# Nanobody Candidates Against Thioredoxin

Target: thioredoxin from Harpellales, residues numbered sequentially: MSKLVAVNSVEEFHKVVNEGELVVVDFYAKWCGPCRLMMPKVEKFSKEFDTVKFIKVDVDENETIASSVGISAMPTFKFYKGGNIIDEVVGVNPGQLKTKIIEYMD

Starting nanobody, numbered the same way: EVQLQESGGGLVQAGGSLRLSCAASGSNINLYQMGWYRQAPGKQREVVAVISSVGDTVYVDSVKGRFTISRDNAKNTVYLQMNSLKPEDTAVYYCNVEKLRRGGRDEWGKGTLVTVSS

Structure prediction before any mutation:
Amino acid sequence: MSKLVAVNSVEEFHKVVNEGELVVVDFYAKWCGPCRLMMPKVEKFSKEFDTVKFIKVDVDENETIASSVGISAMPTFKFYKGGNIIDEVVGVNPGQLKTKIIEYMD
Amino acid sequence: EVQLQESGGGLVQAGGSLRLSCAASGSNINLYQMGWYRQAPGKQREVVAVISSVGDTVYVDSVKGRFTISRDNAKNTVYLQMNSLKPEDTAVYYCNVEKLRRGGRDEWGKGTLVTVSS
């Protein structure tokens, strides 16, 4: 089962990213081809790295979240730890994404 | 600004191979993520493969193992090698520059028709 969870409200988003442990956030749009290709990769990572929280945020359905985080390109993967953005990966870079998950998960 | 021209489409029997080319002009593509899409009659355009500026590739599951996207930055060209073609691969194939920006327009080629006969 995929552990990639959709988040659709500002309140839910802030609760999740403030949990203290590593959260990987997939900012995507339904029209975004690269986002669609990356989604299965992210789903696989969510099972492989089961101590890491994975969520996805549709930027068109969550404009307040996307604007407050400053999302200008898709897909954008933001790494949260202790409520703070500590890194990002932009575009189709699954190798870089995996490397950074491993780097930050401990 | 980038202009894209696809070529290499045609009629091929099932099990055959084709190599599509996407020649770019106007700007170097070396810093851009590039993609191949296809649109079958009566269907929405779907992503087939994407290649990052550093050569990472991702494919839709239906073509994985059969199609290979590649780039030759010196020739300002992107390729799609299509092997083991099936009738369901019949479509107009488009290349594009994946600009990745919200609200921005991707730059698209005019497309090249691939017809796979059974």
């Amino acid at each position: 089962m995929s552990k990639l969870v959709a988040v659709n409200s500002v309140e839910e988003f802030h609760k999740v990213v403030n949990e203290g442990e590593l959260v990987v956030v997939d900012f995507y749009a339904k029209w975004c081809g690269p986002c669609r290709l990356m989604m299965p990769k992210v789903e696989k990572f969510s099972k492989e790295f089961d101590t890491v929280k994975f969520i996805k945020v549709d930027v068109d359905e969550n404009e307040t979240i996307a604007s407050s985080v400053g999302i200008s390109a898709m897909p954008t993967f933001k790494f949260y730890k202790g409520g703070n953005i500590i890194d990002e990966v932009v575009g189709v870079n699954p190798g870089q994404l995996k490397t950074k998950i491993i780097e930050y998960m401990d | 600004e980038v202009q894209l021209q696809e070529s290499g489409g045609g009629l091929v029997q099932a099990g055959g191979s084709l190599r599509l080319s996407c020649a770019a002009s106007g700007s170097n593509i070396n810093l851009y993520q590039m993609g191949w899409y296809r649109q079958a009659p009566g269907k929405q355009r779907e992503v087939v493969a994407v290649i990052s500026s550093v050569g990472d590739t991702v494919y839709v599951d239906s073509v994985k193992g059969r199609f290979t996207i590649s780039r030759d930055n010196a020739k300002n060209t992107v390729y799609l090698q299509m092997n083991s073609l099936k009738p369901e691969d019949t479509a107009v194939y488009y290349c594009n520059v994946e600009k990745l920006r919200r609200g921005g327009r991707d730059e698209w080629g005019k497309g090249t028709l691939v017809t796979v006969s059974s």

The structures are modelled, and each effect comes from a prediction model's score for the interface; none has been confirmed by experiment.

## 1. V58Y

The first candidate replaces V58, in the binder's CDR2, with tyrosine. In the template, V58 rests against thioredoxin's L37, K41, V92 and P94, a largely apolar patch between a helix and a nearby loop.

The candidate scores far below the template, which stays unchanged. The model no longer places residue 58 with confidence, so there are no new contacts to read. The likely reason is size: tyrosine is much larger than valine, and the space beside L37 and V92 may not admit it.

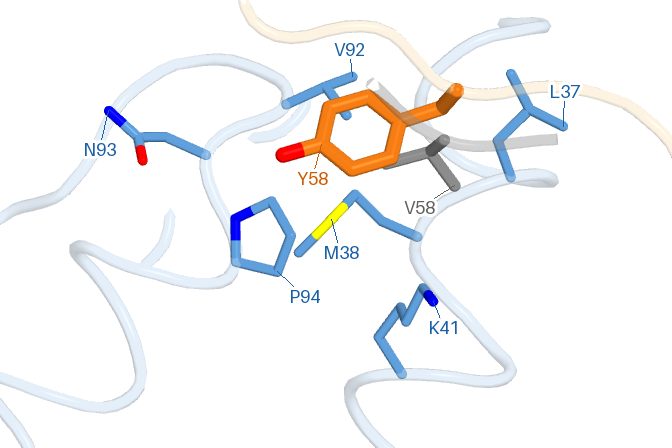
V58Y in close-up, with the old side chain gray, the new one orange and the target's L37, M38, K41, V92, N93 and P94 blue. Here and below, any dashes link polar atoms that lie close in one sampled model; the discussion ignores those that don't recur across predictions.

## 2. V50F with V58L

This candidate makes two CDR2 substitutions, V50F and V58L. V50 touches the target's P34, L37 and V92, while V58 covers L37, K41, V92 and P94. Both changes keep the side chains apolar but enlarge them.

Predicted binding is weaker, and the template is kept. Neither new side chain has a reliable modelled position. Added bulk is again a plausible cause, since greasiness is preserved, but the pair cannot show which substitution does the harm.

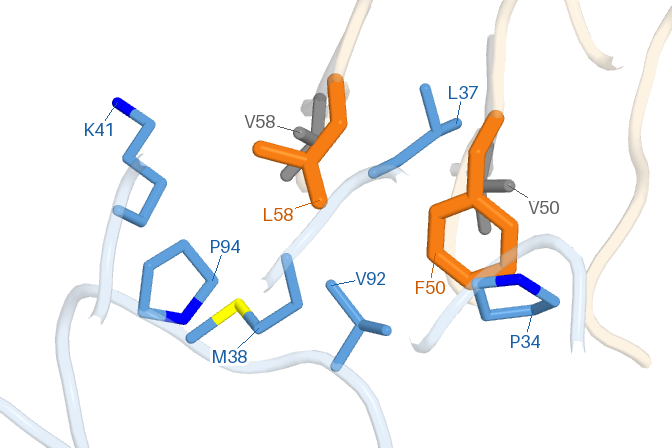
V50F and V58L in close-up, with the target's P34, L37, M38, K41, V92 and P94.

## 3. K99R

K99 sits in CDR3 and has no steady contact with thioredoxin in the template. Arginine keeps the positive charge but carries it on a flat, broader group.

The candidate scores level with the template, and K99 is retained. R99 comes only marginally near the target's W31. With so little contact before or after, a small effect is unsurprising.

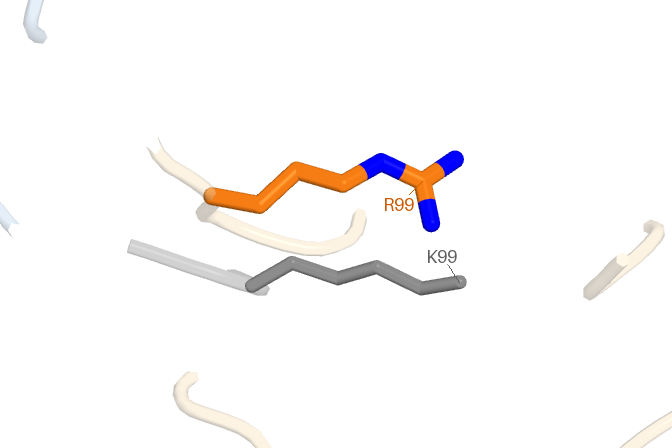
K99R in close-up; no target residue is close enough to be drawn.

## 4. D56S

D56, in CDR2, lies at the edge of the target loop, making only slight contact with V92, N93, P94 and G95. The substitution swaps its negative charge for a small, neutral hydroxyl.

This is a far better predicted binder, and D56S enters the template. The side chain of S56 hydrogen-bonds to the backbone of V92 and touches N93. Elsewhere, the binder's Q33 gains a side-chain hydrogen bond to the backbone of M74. Serine probably suits this spot because it is polar without bringing a charge that has no partner here.

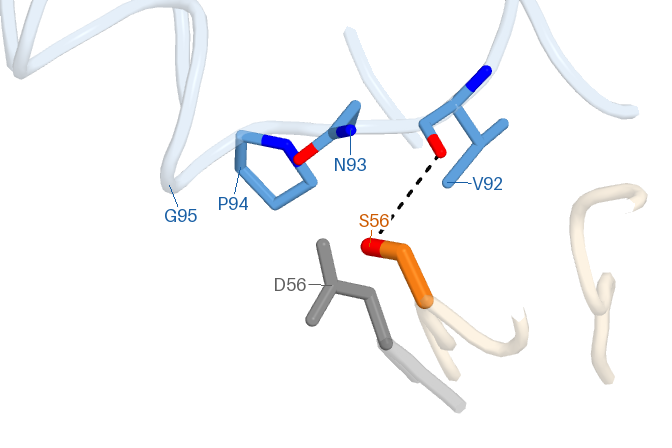
D56S in close-up, with the target's V92, N93, P94 and G95.

## 5. E98L

E98 belongs to CDR3 and lies against P34 of the target. Leucine removes the charge and offers an apolar side chain to that proline.

The candidate scores far below the template, so E98 remains. The new residue has no trustworthy modelled position. On paper, leucine beside proline looks reasonable, and the contacts do not explain the large drop.

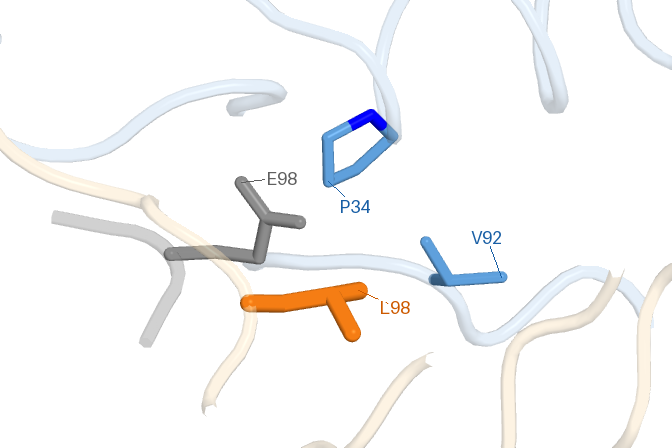
E98L in close-up, with the target's P34 and V92.

## 6. E98I

The same position now receives isoleucine, which is also apolar but branched nearer the backbone. The residue it replaces, E98, still touches P34.

Once more the result is a much poorer predicted binder, and the template does not change. I98 cannot be placed confidently either. Two apolar replacements have now scored badly in this template, though the contacts still give no clear reason.

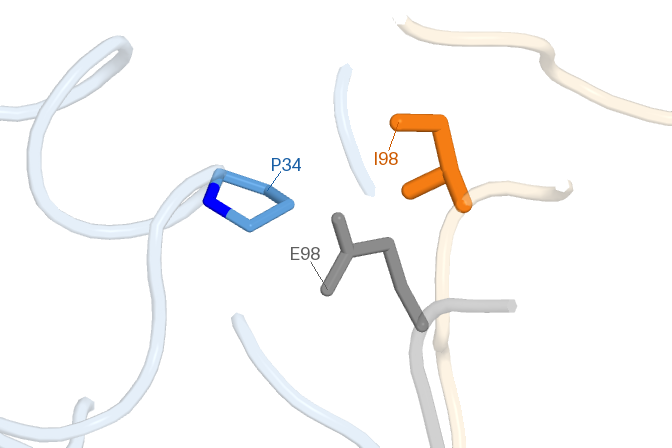
E98I in close-up, with the target's P34.

## 7. Q33W

Q33, in CDR1, touches the target's P34 and V92, and its side chain hydrogen-bonds to the backbone of M74 and V92. Tryptophan exchanges that polar group for a large aromatic one.

Predicted binding is weaker, and Q33 stays. W33 reaches P34, G91 and V92, but the hydrogen bonds made by Q33 are gone. S56 also loses its bond to V92 and its contact with N93, while Y37 leaves G33. There are gains too: a D61 salt bridge with K41, contact between K99 and W31, and a backbone-to-backbone hydrogen bond from L100 to M74. The bulk of tryptophan probably disturbs its surroundings more than its extra surface repays.

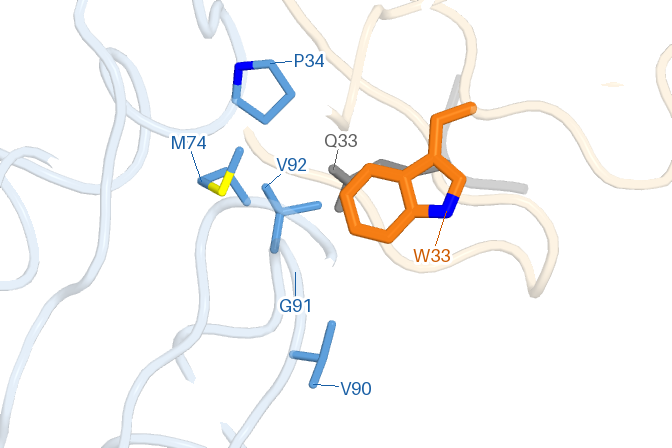
Q33W in close-up, with the target's P34, M74, V90, G91 and V92.

## 8. S52Y

S52 is a small CDR2 residue that grazes V92 of the target. Tyrosine puts a large aromatic ring in its place.

The candidate falls far below the template, which is kept. Y52 has no dependable position in the model. A side chain this much larger may simply not fit where serine made only light contact.

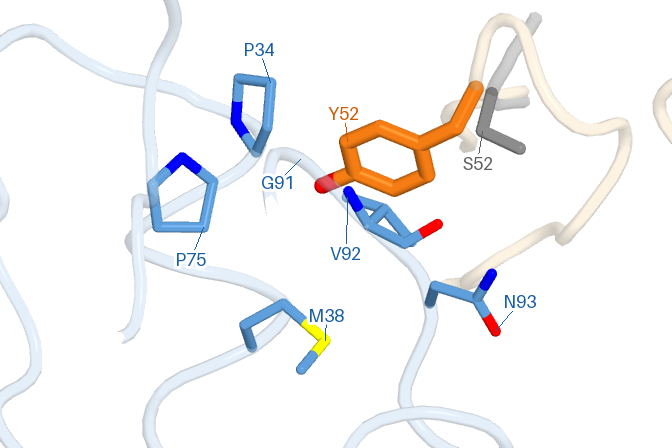
S52Y laid onto the earlier design's pose, with the target's P34, M38, P75, G91, V92 and N93.

## 9. S56F with R102V

Two substitutions come together here. S56F, in CDR2, replaces the side chain that hydrogen-bonds to the backbone of V92 and touches N93. R102V, in CDR3, replaces an arginine that lies on W31 and forms a salt bridge with the target's D60.

This is a far poorer predicted binder, and neither change is carried forward. Both new residues lack a confident placement. Each replacement is apolar and cannot supply the polar or charged side-chain interaction it displaces, but the separate contributions remain unknown.

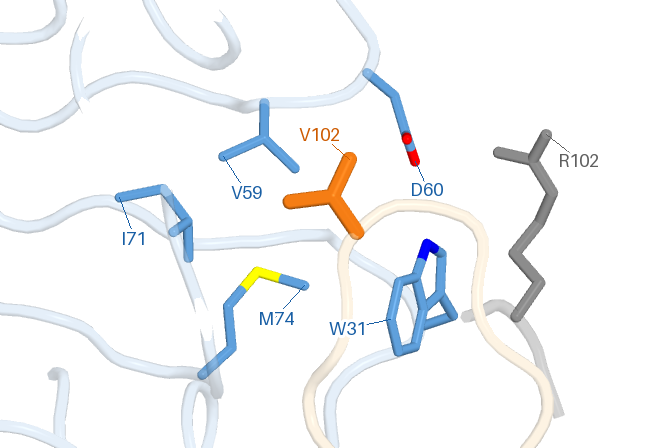
R102V laid onto the earlier design's pose, with the target's W31, V59, D60, I71 and M74.

## 10. S56N with K99R

This candidate joins S56N in CDR2 with K99R in CDR3. S56 bonds to the backbone of V92 and touches N93; K99 comes only lightly near W31.

The pair scores below the template, so S56 and K99 both remain. N56 preserves the contacts of serine, and R99 now lies against W31. R102 also gains contact with M74. Against that, Q33 loses its hydrogen bond to the backbone of M74, and L100 moves off S72 and A73. These distant losses may explain the result, but they cannot be assigned to either substitution.

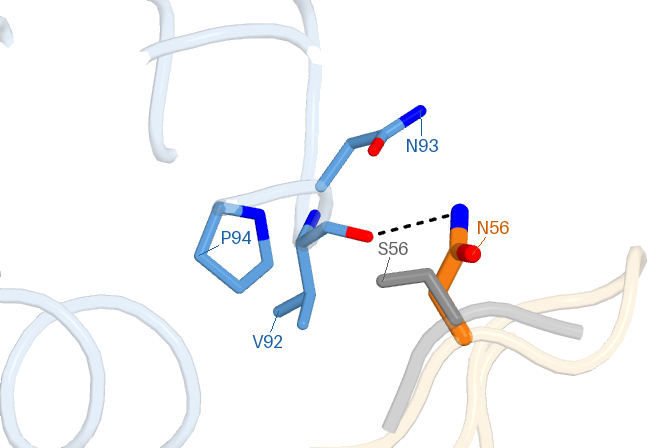
S56N in close-up, with the target's V92, N93 and P94.

## 11. Q33M with L100T

The substitutions are Q33M in CDR1 and L100T in CDR3. Q33 touches P34 and V92 and hydrogen-bonds to the backbone of M74 and V92. L100 lies over the target loop at I71, S72, A73 and M74.

The pair is a better predicted binder, and both changes join the template. M33 keeps P34 and V92 without the hydrogen bonds, while T100 makes a backbone-to-backbone hydrogen bond with M74. K99 now rests on W31, and R101 touches and hydrogen-bonds to S72; Y37 loses G33. Flexible, apolar methionine plausibly suits P34 and V92, but the gain belongs to the pair.

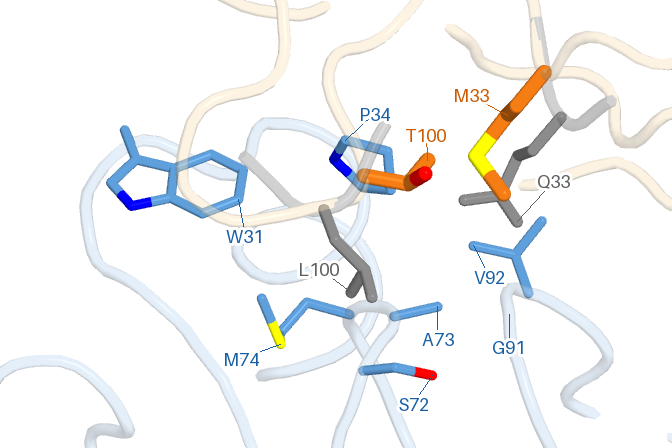
Q33M and L100T in close-up, with the target's W31, P34, S72, A73, M74, G91 and V92.

## 12. V58H

V58 returns to view, now touching L37, V92 and P94. Histidine is larger than valine and has a polar ring.

Predicted binding is much weaker, and valine stays. H58 keeps the same three target contacts, and R102 gains a side-chain hydrogen bond to the backbone of V59. However, M33 loses V92, V47 loses G33 and V50 loses P34. The larger ring probably disrupts the close apolar fit around it, even while touching the same residues.

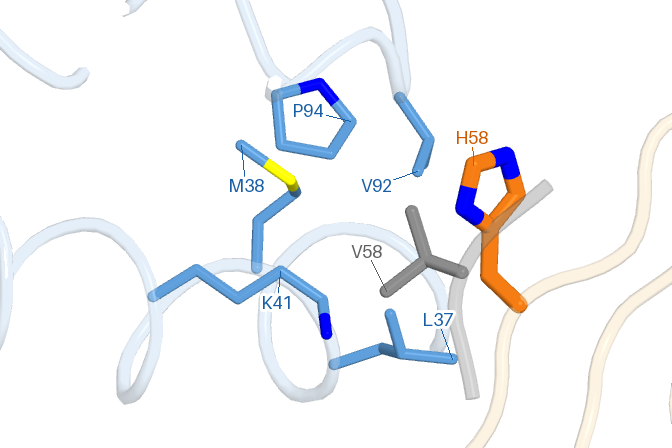
V58H in close-up, with the target's L37, M38, K41, V92 and P94.

## 13. K99R

This substitution is tried alone again, now with M33 and T100 in the template. K99 already lies against the target's W31.

The candidate scores above the template, and R99 is carried forward. It keeps the contact with W31, while the binder's D61 gains a salt bridge with K44. Arginine's flat, positively charged group is well suited to an aromatic surface, which may account for the improvement now that the residue sits on W31.

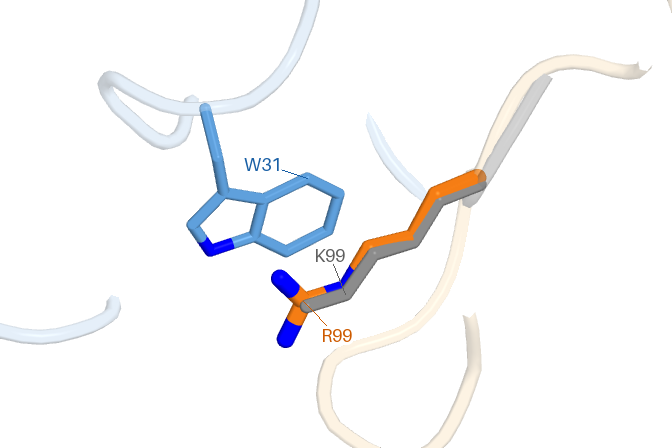
K99R in close-up, with the target's W31.

## 14. S56N

Here S56N stands alone. S56 hydrogen-bonds through its side chain to the backbone of V92 and touches N93.

The outcome is essentially a tie, and the template keeps serine. N56 makes the same hydrogen bond and touches both V92 and N93, although D61 loses its salt bridge with K44. Asparagine is neutral and polar like serine, which probably explains why it is tolerated.

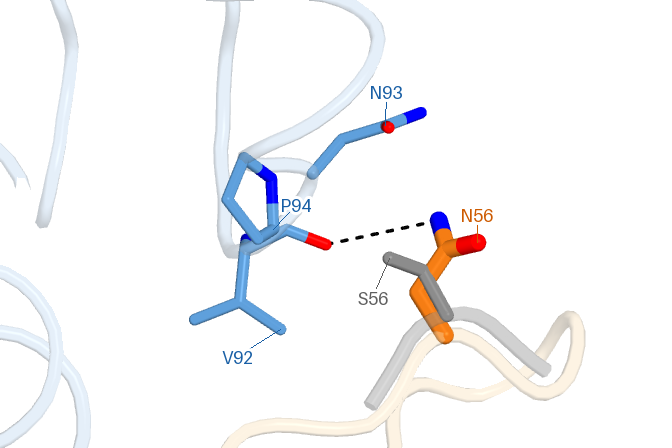
S56N in close-up, with the target's V92, N93 and P94.

## 15. S56D with R99K

Both substitutions restore residues from the starting design: S56D in CDR2 and R99K in CDR3. S56 bonds to the backbone of V92 and touches N93, while R99 lies on W31.

Predicted binding is weaker, and the template stands. D56 hydrogen-bonds to N93 and touches it, but loses the bond to V92's backbone. K99 still contacts W31, and D61 no longer bridges to K44. The returned negative charge at 56 may be unfavorable, though the change at 99 could contribute as well.

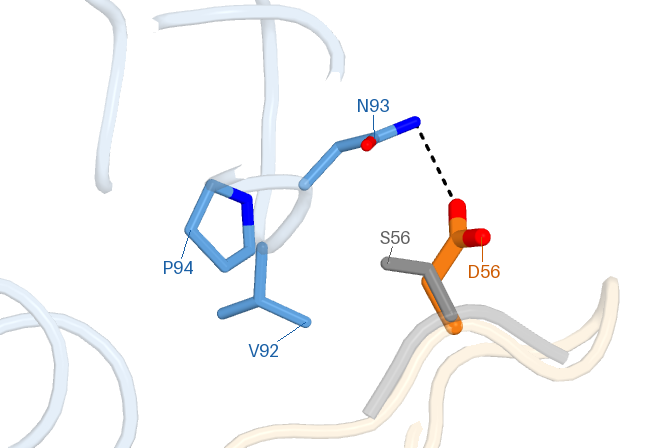
S56D in close-up, with the target's V92, N93 and P94.

## 16. Y59F with R102L

Y59F, in CDR2, removes a hydroxyl from a residue only lightly in contact with L37 and K41. R102L, in CDR3, removes a positive charge that forms salt bridges with the target's D60 and E63; R102 also touches V59 and E63.

The pair is a poorer predicted binder, and neither change is kept. F59 stays marginal, near L37. L102 shifts to S72 and M74, with a backbone-to-backbone hydrogen bond to S72. D61 loses its salt bridges with K41 and K44, and R101 loses its hydrogen bond to S72. Losing the positive charge opposite two acids is a likely cost, but the substitutions are not separated.

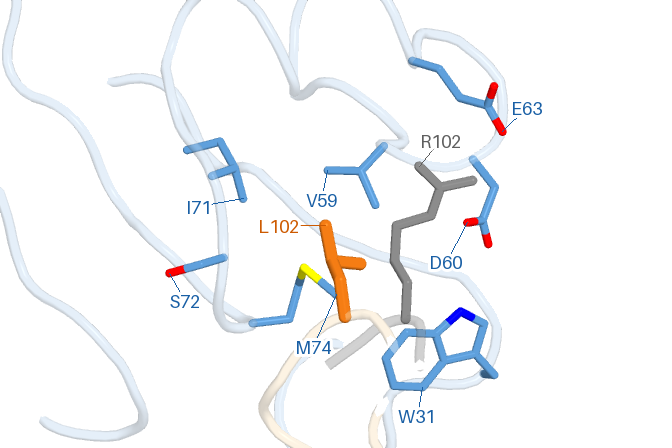
R102L in close-up, with the target's W31, V59, D60, E63, I71, S72 and M74.

## 17. E98I

Isoleucine is tried again at CDR3 position 98, this time in the improved template. E98 still touches P34.

There is no real change in score, and E98 is retained. I98 is now placed confidently against P34, and V60 gains contact with L37, while D61 loses its salt bridges with K41 and K44. The tolerance of isoleucine evidently depends on the rest of the binder, but the contacts do not show why.

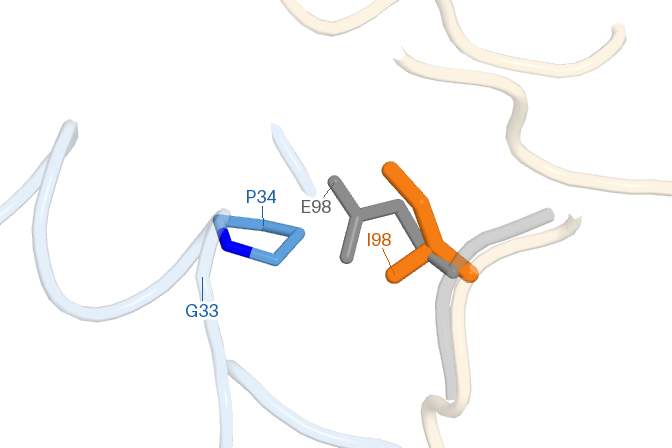
E98I in close-up, with the target's G33 and P34.

## 18. V50M

V50 of CDR2 nestles among P34, L37 and V92. Methionine is also apolar, but longer and more flexible.

The candidate scores far below the template, so valine stays. M50 touches G33, P34 and L37 but leaves V92. D61 loses both lysine salt bridges and R101 loses contact with S72, while R102 gains a hydrogen bond to the backbone of V59. The longer side chain probably fits this tight spot less well than compact valine.

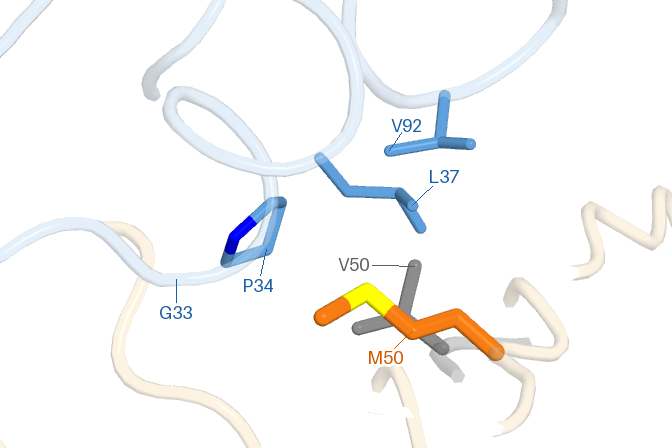
V50M in close-up, with the target's G33, P34, L37 and V92.

## 19. V58Y

Tyrosine is tested again at CDR2 position 58, now in the improved template. V58 touches L37, M38, K41, V92 and P94.

Predicted binding is again much weaker, and the template is unchanged. Y58 has no confident placement. As before, its size is the likeliest problem, and the improved surroundings do not relieve it.

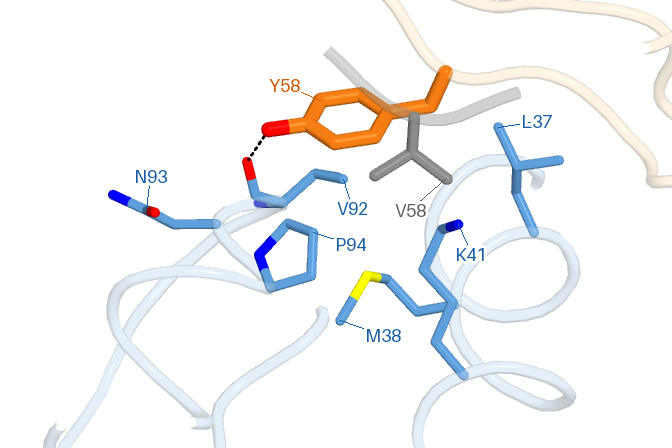
V58Y in close-up, with the target's L37, M38, K41, V92, N93 and P94.

## Final design

The overall best is the template established by candidate 13. It carries Q33M, D56S, K99R and L100T, and is a far better predicted binder than the starting nanobody.

Final nanobody: EVQLQESGGGLVQAGGSLRLSCAASGSNINLYMMGWYRQAPGKQREVVAVISSVGSTVYVDSVKGRFTISRDNAKNTVYLQMNSLKPEDTAVYYCNVERTRRGGRDEWGKGTLVTVSS

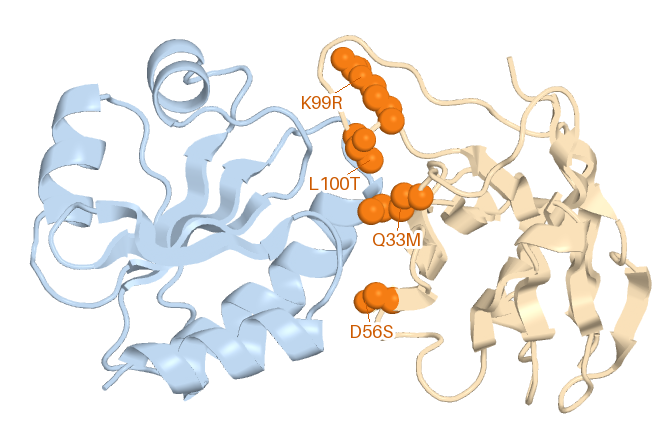
The whole final complex, with the target pale blue, the binder pale orange and the side chains that differ from the start shown as orange spheres.

## What this target wants from a binder

The modelled site surrounds thioredoxin's WCGPC active-site motif. At its center, P34, L37, V92 and P94 form an apolar surface, and the predictions favor compact valines at binder positions 50 and 58. Larger residues score worse at both, although phenylalanine at 50 and leucine at 58 were tested only together. Position 52 is also best left small: tyrosine there scores far worse.

At position 56, the predictions favor a small, neutral, polar side chain that can bond to the backbone of V92. Serine is much better than the original aspartate, and asparagine is about equal when tested alone. Phenylalanine fared badly, but only alongside a change at 102.

Position 33 favors methionine over tryptophan as a partner for P34 and V92, with the caution that methionine's gain came together with L100T. At 99, a positive charge over W31 is favored, and arginine improves on lysine only once the surrounding template is right. At 102, keep arginine facing D60 and E63; both apolar replacements scored worse, though always with a second substitution.

Position 98 calls for restraint. Leucine and isoleucine failed in an earlier template, yet isoleucine later matched glutamate. The salt bridges from D61 to K41 and K44 are an uncertain guide too, since the score can hold steady when they disappear. Overall, the predictions favor a snug apolar center, a neutral polar contact at V92 and positive charge near W31, D60 and E63, and they disfavor added bulk in the center.